# Replacements in a nanobody against a DUF4249 family protein

The target, a DUF4249 family protein from Ignavibacteria: MKKFLEILLITTMLLFFSLSCREEVIEPNIFVENVNDPVQLNERNSYTFLLNANSFSMDLTVFPFINSSRSRISVTLIDYQAGYAKLTIQDYDNRERYTYFAAEDISLYTDIIDGYIPESVIIRTEDFSGKIKIELRKSL

The starting nanobody, numbered sequentially along its chain: QVQLQESGGGLVQAGGSLRLSCVASGRTISEVVMVWFRQAPGKERKFVAAIFKGGTTYAESVKGRFTISRDNAKNTVHLQMNSLKPEDTAVYYCHSFKNAPADSYWGKGTQVTVSS

Structure prediction before any mutation:
């Protein structure tokens, strides 16, 4: 009994360490199935935008709940075909402080924005075809 | 300060051609995204074409008829418009922006009128 439990515990720990040693490329392969129907998750200190686009033009303004002047932005774009997506972040004075233009496949783009609280995020697409994920999260 | 000046608009018959130019000052166009938009009376501005470091992209309504290009020596972006249709009638605006930090500018526009 005790030796079996010890062997099971060691085996479980080895399996756990194996899984922990994997390089976690956190590329959430999250895409929405519905075409031209964006999905948003606007949570405390975390905003996510997902779009599966086919010749889609849109203009969306969102007000994230980020309570920090330091944030991380992430962009993934797969199956790019045409058009573009553009992300703009404004501060409290409606000044455009950050812009990101996406018109190619992007495995993972990340950047830190610092020195202002993101008050609004403007996401525009222009005849855009592709699958895009945009994240804005509080950074430490 | 960045300034964008469009030129080359005018009146043209359907099937004709025009070449628009946008001269930039205070900004090196090879380092930024340059976009043409157009606005018909009573409508919102619509994307036409963009040029950036990685290439070009076009609105579906102009693909195959319009060509965006740049002349880095003259710091000028062009829009070659062929096979013009009355639906192409609009004020055409040059727009410039770069990725972070954000920095965007608009030209004053040039009128294009396509008669049938």
């Amino acid at each position: 009994m005790k030796k079996f439990l010890e062997i099971l515990l060691i085996t479980t720990m080895l399996l756990f360490f194996s899984l922990s040693c994997r390089e976690e490329v956190i590329e959430p392969n999250i895409f929405v199935e519905n075409v031209n129907d964006p999905v948003q998750l606007n949570e405390r200190n975390s905003y996510t935008f997902l779009l599966n686009a086919n010749s889609f033009s849109m203009d969306l303004t969102v007000f994230p709940f980020i309570n920090s002047s330091r944030s991380r932005i992430s962009v993934t774009l797969i199956d790019y075909q045409a058009g573009y997506a553009k992300l703009t972040i404004q501060d409290y004075d409606n000044r455009e402080r950050y812009t990101y233009f996406a018109a190619e496949d992007i495995s993972l783009y990340t950047d830190i924005i610092d020195g202002y609280i993101p008050e609004s995020v403007i996401i525009r697409t222009e005849d855009f075809s592709g699958k895009i994920k945009i994240e804005l999260r509080k950074s430490l | 300060q960045v300034q964008l000046q469009e030129s080359g608009g005018g009146l043209v018959q359907a099937g004709g051609s025009l070449r628009l130019s946008c001269v930039a000052s205070g900004r090196t166009i090879s380092e930024v995204v340059m976009v043409w938009f157009r606005q018909a009376p009573g409508k919102e501005r619509k994307f036409v074409a963009a040029i950036f470091k990685g290439g070009t992209t076009y609105a579906e309504s102009v693909k195959g008829r319009f060509t965006i290009s740049r002349d880095n020596a003259k710091n000028t972006v062009h829009l070659q418009m062929n096979s013009l249709k009355p639906e192409d009638t609009a004020v055409y605006y040059c727009h410039s922006f770069k990725n972070a930090p954000a920095d965007s500018y608009w030209g004053k526009g040039t009128q294009v009128t396509v008669s049938s």

All structures and outcomes here were computed predictions, and none was measured in the lab.

## Trial 1: Tyrosine in place of Phe52 and Asn99

Incorporating tyrosine in place of both Phe52 and Asn99 was predicted to leave affinity about the same. Tyr52 still lay against the target's Phe101 and Ala103, adding a hydrogen bond to the latter's backbone. Tyr99 traded a hydrogen bond to the backbone of target Phe101 for one with Thr99, and binder Ala100 left target Tyr98. Gains and losses may have cancelled. The starting design remained the template, the best design so far.

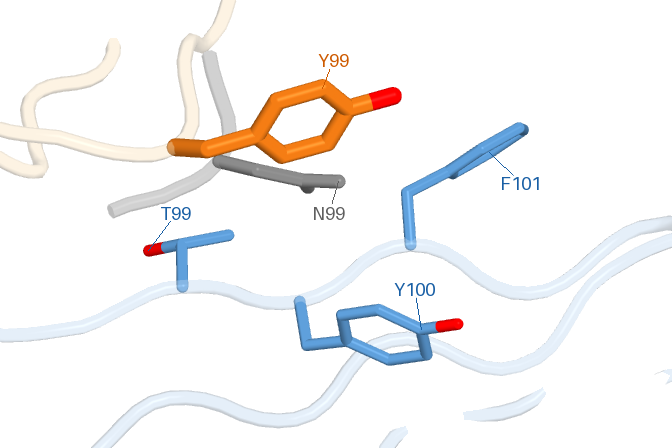
Tyrosine (orange) in place of Asn99 (gray), with target Thr99, Tyr100 and Phe101 (blue). Each close-up shows one of several predicted models, with close polar atoms joined by dashes; the description keeps to bonds found in a majority of the models.

## Trial 2: Valine in place of Phe97, tyrosine in place of Asn99

With valine in place of Phe97 and tyrosine in place of Asn99, predicted binding was severely compromised, and no reliable complex emerged. Phe97 had spanned the target's Lys86, Thr99 and Phe101. Since Tyr99 had been tolerated in another pairing, losing the broad aromatic ring was the likelier cause.

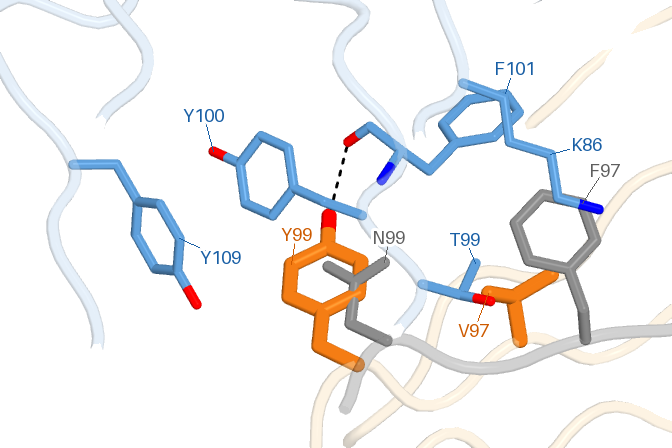
Replacements Val97 and Tyr99, with target Lys86, Thr99 and Phe101.

## Trial 3: Glutamine in place of His95, phenylalanine in place of Ala102

Versus the template, the Gln95 and Phe102 variant was predicted to be a far weaker binder, and its placement was uncertain. His95 had only grazed target Lys86, while Ala102 had nestled against target Glu96, Arg97 and Tyr98. A phenyl ring may not have fitted there, though either replacement could have been responsible.

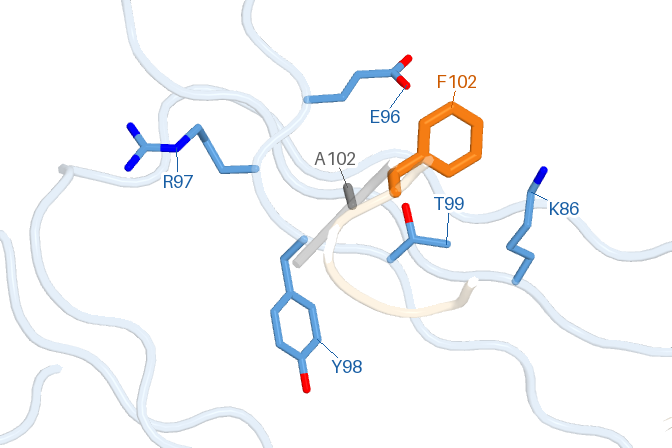
Phenylalanine in place of Ala102, with target Glu96, Arg97 and Tyr98.

## Trial 4: Histidine in place of Ala100

Incorporating histidine in place of Ala100, in CDR3, was predicted to boost affinity. Like alanine, it touched target Tyr98 and paired its backbone with target Thr99. No new contact explained the gain, although the ring may have buried more surface. This variant became the template.

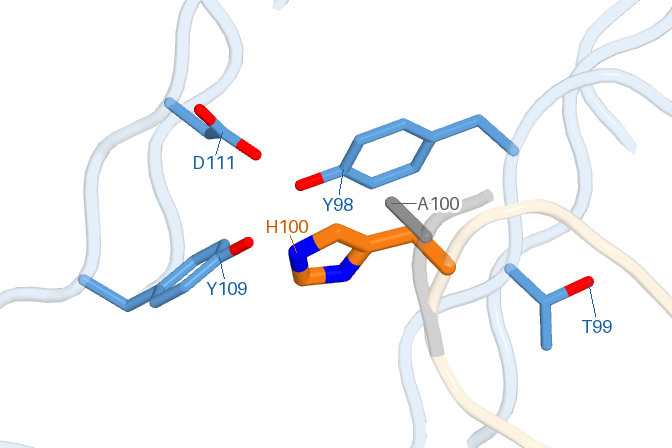
Histidine in place of Ala100, with target Tyr98 and Thr99.

## Trial 5: Glycine in place of Pro101 and Asp103

When glycine stood in place of both Pro101 and Asp103, modelled binding improved. Pro101 had merely brushed target Arg97, whereas Gly101 made a backbone hydrogen bond with target Thr99. Binder position 103 had no lasting contact either way. The binder's His100 moved from target Tyr98 onto Tyr100 and Tyr109, hydrogen-bonding to the latter, while binder Asn99 and Ala102 released target Tyr100 and Glu96, respectively. Glycine's flexibility, and the amide hydrogen that proline lacks, may have helped the loop settle along the target's strand. Both glycines were carried forward.

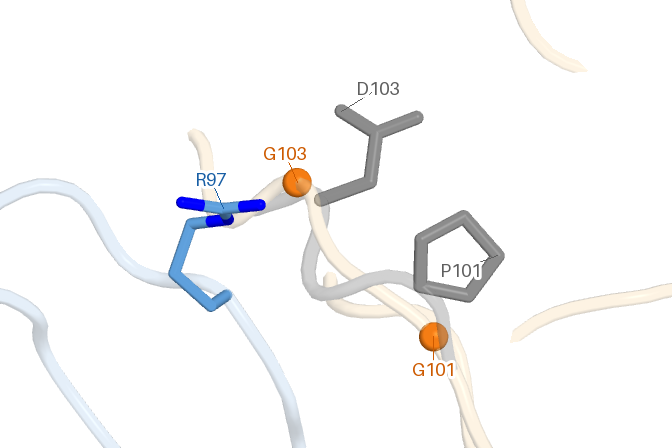
Glycine in place of Pro101 and Asp103, with target Arg97.

## Trial 6: Lysine in place of His100, isoleucine in place of Gly103

Against the template, the Lys100 and Ile103 variant was computed to bind far more weakly. Lys100 kept the backbone pairing and touched target Tyr98 and Tyr109, but lost histidine's hydrogen bond to Tyr109 and its contact with target Tyr100. Ile103 found no stable partner. The missing ring, a stiffer loop or both may have been to blame.

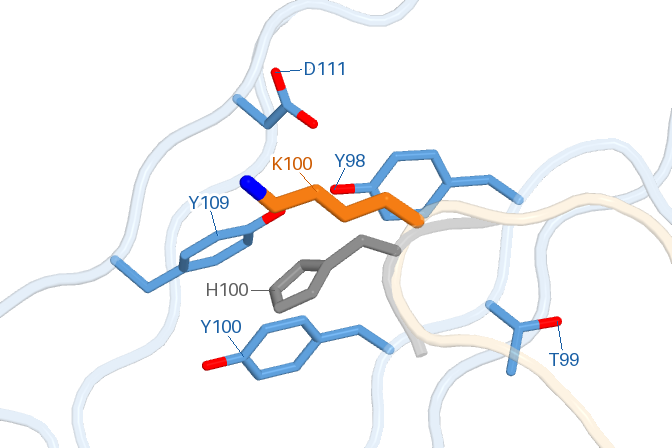
Lysine in place of His100, with target Tyr98, Tyr100 and Tyr109.

## Trial 7: Isoleucine in place of Ala59

Putting isoleucine in place of Ala59, in CDR2, reduced predicted affinity. Alanine had scarcely reached target Asp127, while isoleucine pressed against it. Covering a carboxylate with hydrocarbon can displace water without compensation, which perhaps outweighed an added hydrogen bond between binder Gly101 and target Thr99.

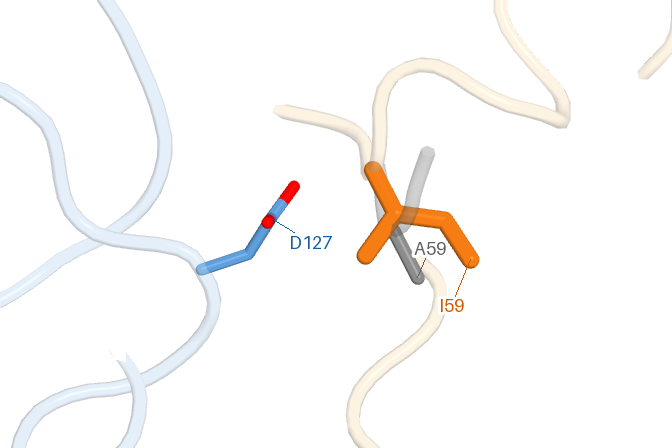
Isoleucine in place of Ala59, with target Asp127.

## Trial 8: Serine in place of Val35

With serine in place of Val35, in CDR1, binding was expected to suffer greatly. Valine had rested on target Tyr84, but serine held no consistent contact. Binder Ala50 also left that tyrosine, and binder Phe37 left target Glu126. A small polar side chain was presumably poor cover for the aromatic ring.

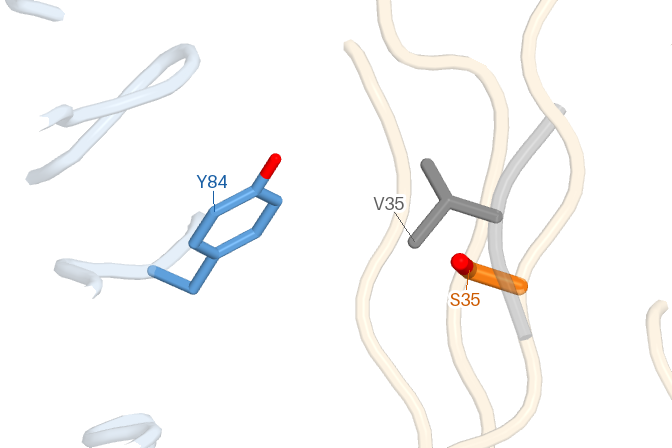
Serine in place of Val35, with target Tyr84.

## Trial 9: Asparagine in place of Phe52, leucine in place of Asn99

Compared with the template, the Asn52 and Leu99 variant was a much weaker binder in the prediction, with no well-defined binding mode. Phe52 had covered target Phe101 and Ala103, and Asn99 had hydrogen-bonded to the Phe101 backbone. Removing both the ring and that amide plausibly undermined the hold on this residue.

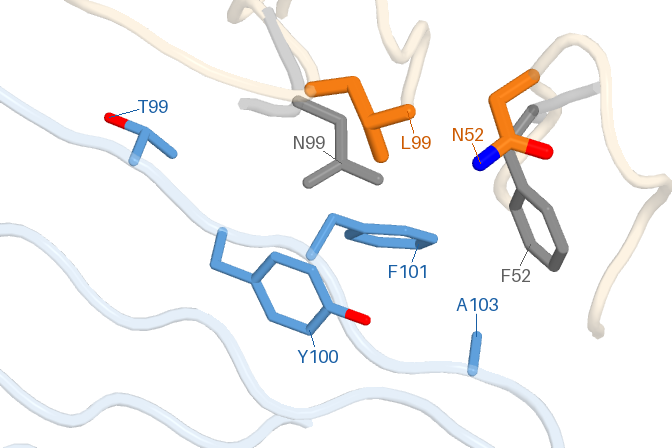
Replacements Asn52 and Leu99, with target Phe101 and Ala103.

## Trial 10: Leucine in place of Phe97, proline in place of Gly101

Incorporating leucine in place of Phe97 and proline in place of Gly101 was predicted to reduce affinity sharply. Leucine reached target Phe101 but no longer Lys86 or Thr99. Proline gave up glycine's backbone bond with target Thr99. Binder His100 regained target Tyr98 and bonded to Asp111, apparently too little to offset the combined losses.

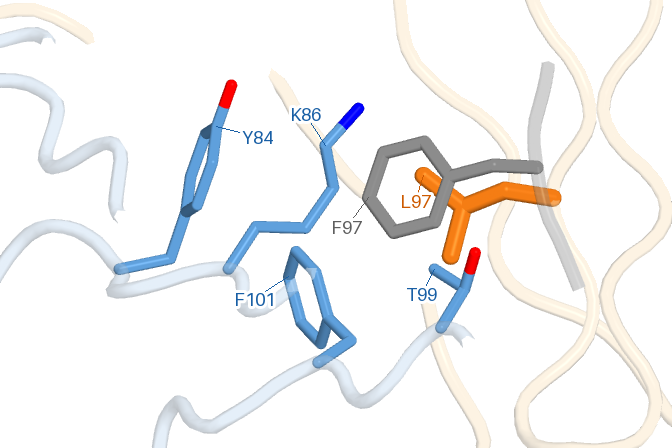
Leucine in place of Phe97, with target Lys86, Thr99 and Phe101.

## Trial 11: Arginine in place of Phe52, histidine in place of Thr57

When CDR2 carried arginine in place of Phe52 and histidine in place of Thr57, computed binding was badly compromised, and the nanobody could not be placed reliably. Thr57 had sat against target Gly83, hydrogen-bonding to its backbone. Histidine may have crowded that spot, or arginine's charge may have been ill suited to target Phe101 and Ala103.

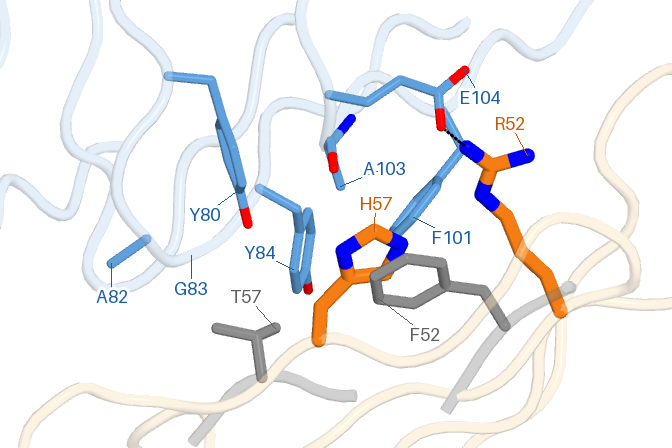
Replacements Arg52 and His57, with target Gly83, Phe101 and Ala103.

## Trial 12: Phenylalanine in place of Thr57, isoleucine in place of Ala59

Versus the template, the Phe57 and Ile59 variant was predicted to be far weaker, with no trustworthy arrangement of the two chains. Ile59 alone had cost less, suggesting further harm from phenylalanine, which is bulky and lacks a hydroxyl to offer target Gly83.

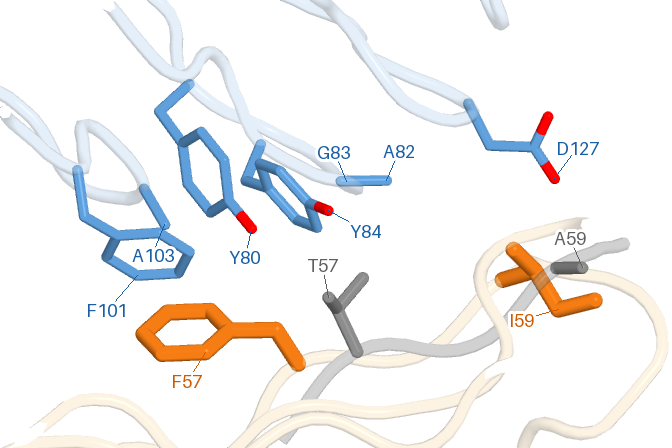
Replacements Phe57 and Ile59, with target Gly83 and Asp127.

## Trial 13: Serine in place of Asn99

Introducing serine in place of Asn99 lowered expected affinity. Asparagine had both leaned on target Phe101 and hydrogen-bonded to its backbone. Serine made only a bond between backbones, and binder His100 lost its pairing with target Thr99. The longer amide may have helped align the loop.

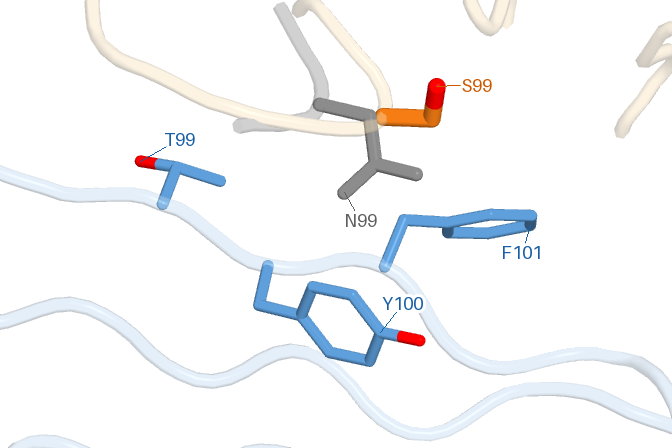
Serine in place of Asn99, with target Thr99, Tyr100 and Phe101.

## Trial 14: Lysine in place of Ser104

With lysine in place of Ser104, predicted binding was essentially untouched. Serine had skimmed target Lys86 and Glu96, whereas lysine formed a salt bridge with Glu96. Binder Gly101 gained a hydrogen bond to target Thr99, but binder Ala102 left target Arg97. The salt bridge may only have repaid the cost of desolvating its charges, and the template kept serine.

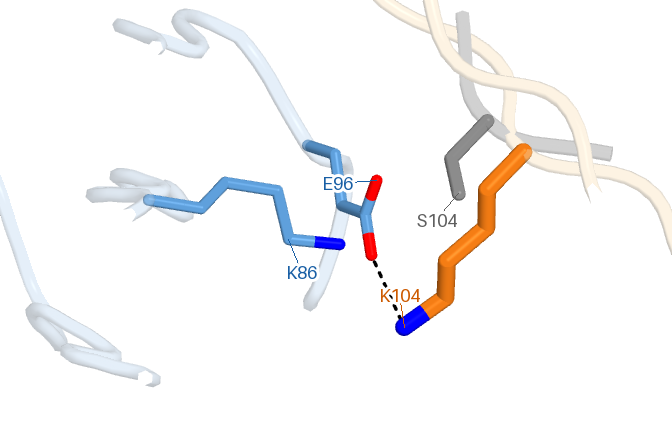
Lysine in place of Ser104, with target Lys86 and Glu96.

## Trial 15: Leucine in place of Val32, isoleucine in place of Val35

Relative to the template, the Leu32 and Ile35 variant was modelled as the stronger binder. Position 32 made no persistent contact before or after, while Ile35 met target Tyr84 with one more carbon than valine, possibly fitting more snugly. In CDR3, Gly103 and Ser104 gained hydrogen bonds to target Glu96. Binder Phe37 and Ala50 lost target Glu126 and Tyr84, respectively, so those contacts seemed dispensable. Both replacements were kept, and neither could be credited alone.

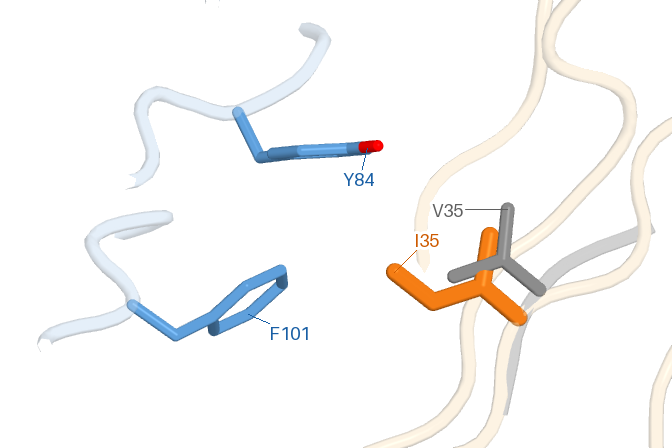
Isoleucine in place of Val35, with target Tyr84 and Phe101.

## Trial 16: Leucine in place of Ile35, tryptophan in place of Phe52

Incorporating leucine in place of Ile35 and tryptophan in place of Phe52 was predicted to reduce affinity. Leu35 still met target Tyr84, and Trp52 still covered target Phe101 and Ala103, but the CDR3 hydrogen bonds to target Glu96 disappeared. Either change of shape may have shifted how the nanobody sat.

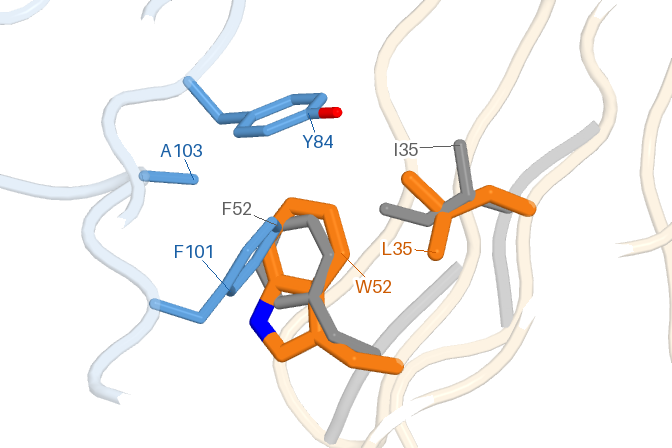
Replacements Leu35 and Trp52, with target Tyr84, Phe101 and Ala103.

## The final design and what the target favored

The best design came from trial 15 and carried Leu32, Ile35, His100, Gly101 and Gly103. It was predicted to bind far better than the start, with a confidently modelled interface.

Its sequence: QVQLQESGGGLVQAGGSLRLSCVASGRTISELVMIWFRQAPGKERKFVAAIFKGGTTYAESVKGRFTISRDNAKNTVHLQMNSLKPEDTAVYYCHSFKNHGAGSYWGKGTQVTVSS

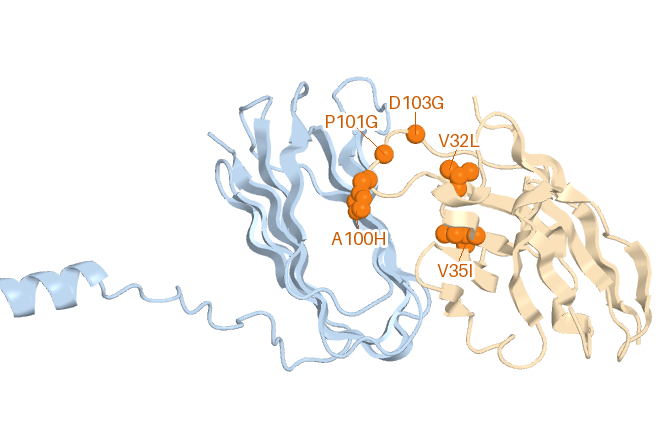
The final complex, with the target pale blue, the binder pale orange and side chains that differ from the start as orange spheres.

The predictions favored nonpolar cover for two target rings: binder Ile35 and Phe47 on Tyr84, and binder Val33, Phe52 and Phe97 on Phe101. They also favored a CDR3 that hydrogen-bonded along the target's backbone, with Asn99 at target Phe101, His100 and flexible Gly101 at target Thr99, and Gly103 at target Glu96, supported by Ser104. The polar ring of His100 suited target Tyr100 and Tyr109. Binder Thr57 added hydrogen bonds to target Tyr80 and Gly83, and binder His95 to target Lys86.

On the binder, the predictions argued directly against serine at 35 or 99 and isoleucine at 59. Less certainly, since these came in pairs, they argued against losing the rings at 52, 97 or 100, adding bulk at 57 or 102, and giving up the glycines at 101 or 103.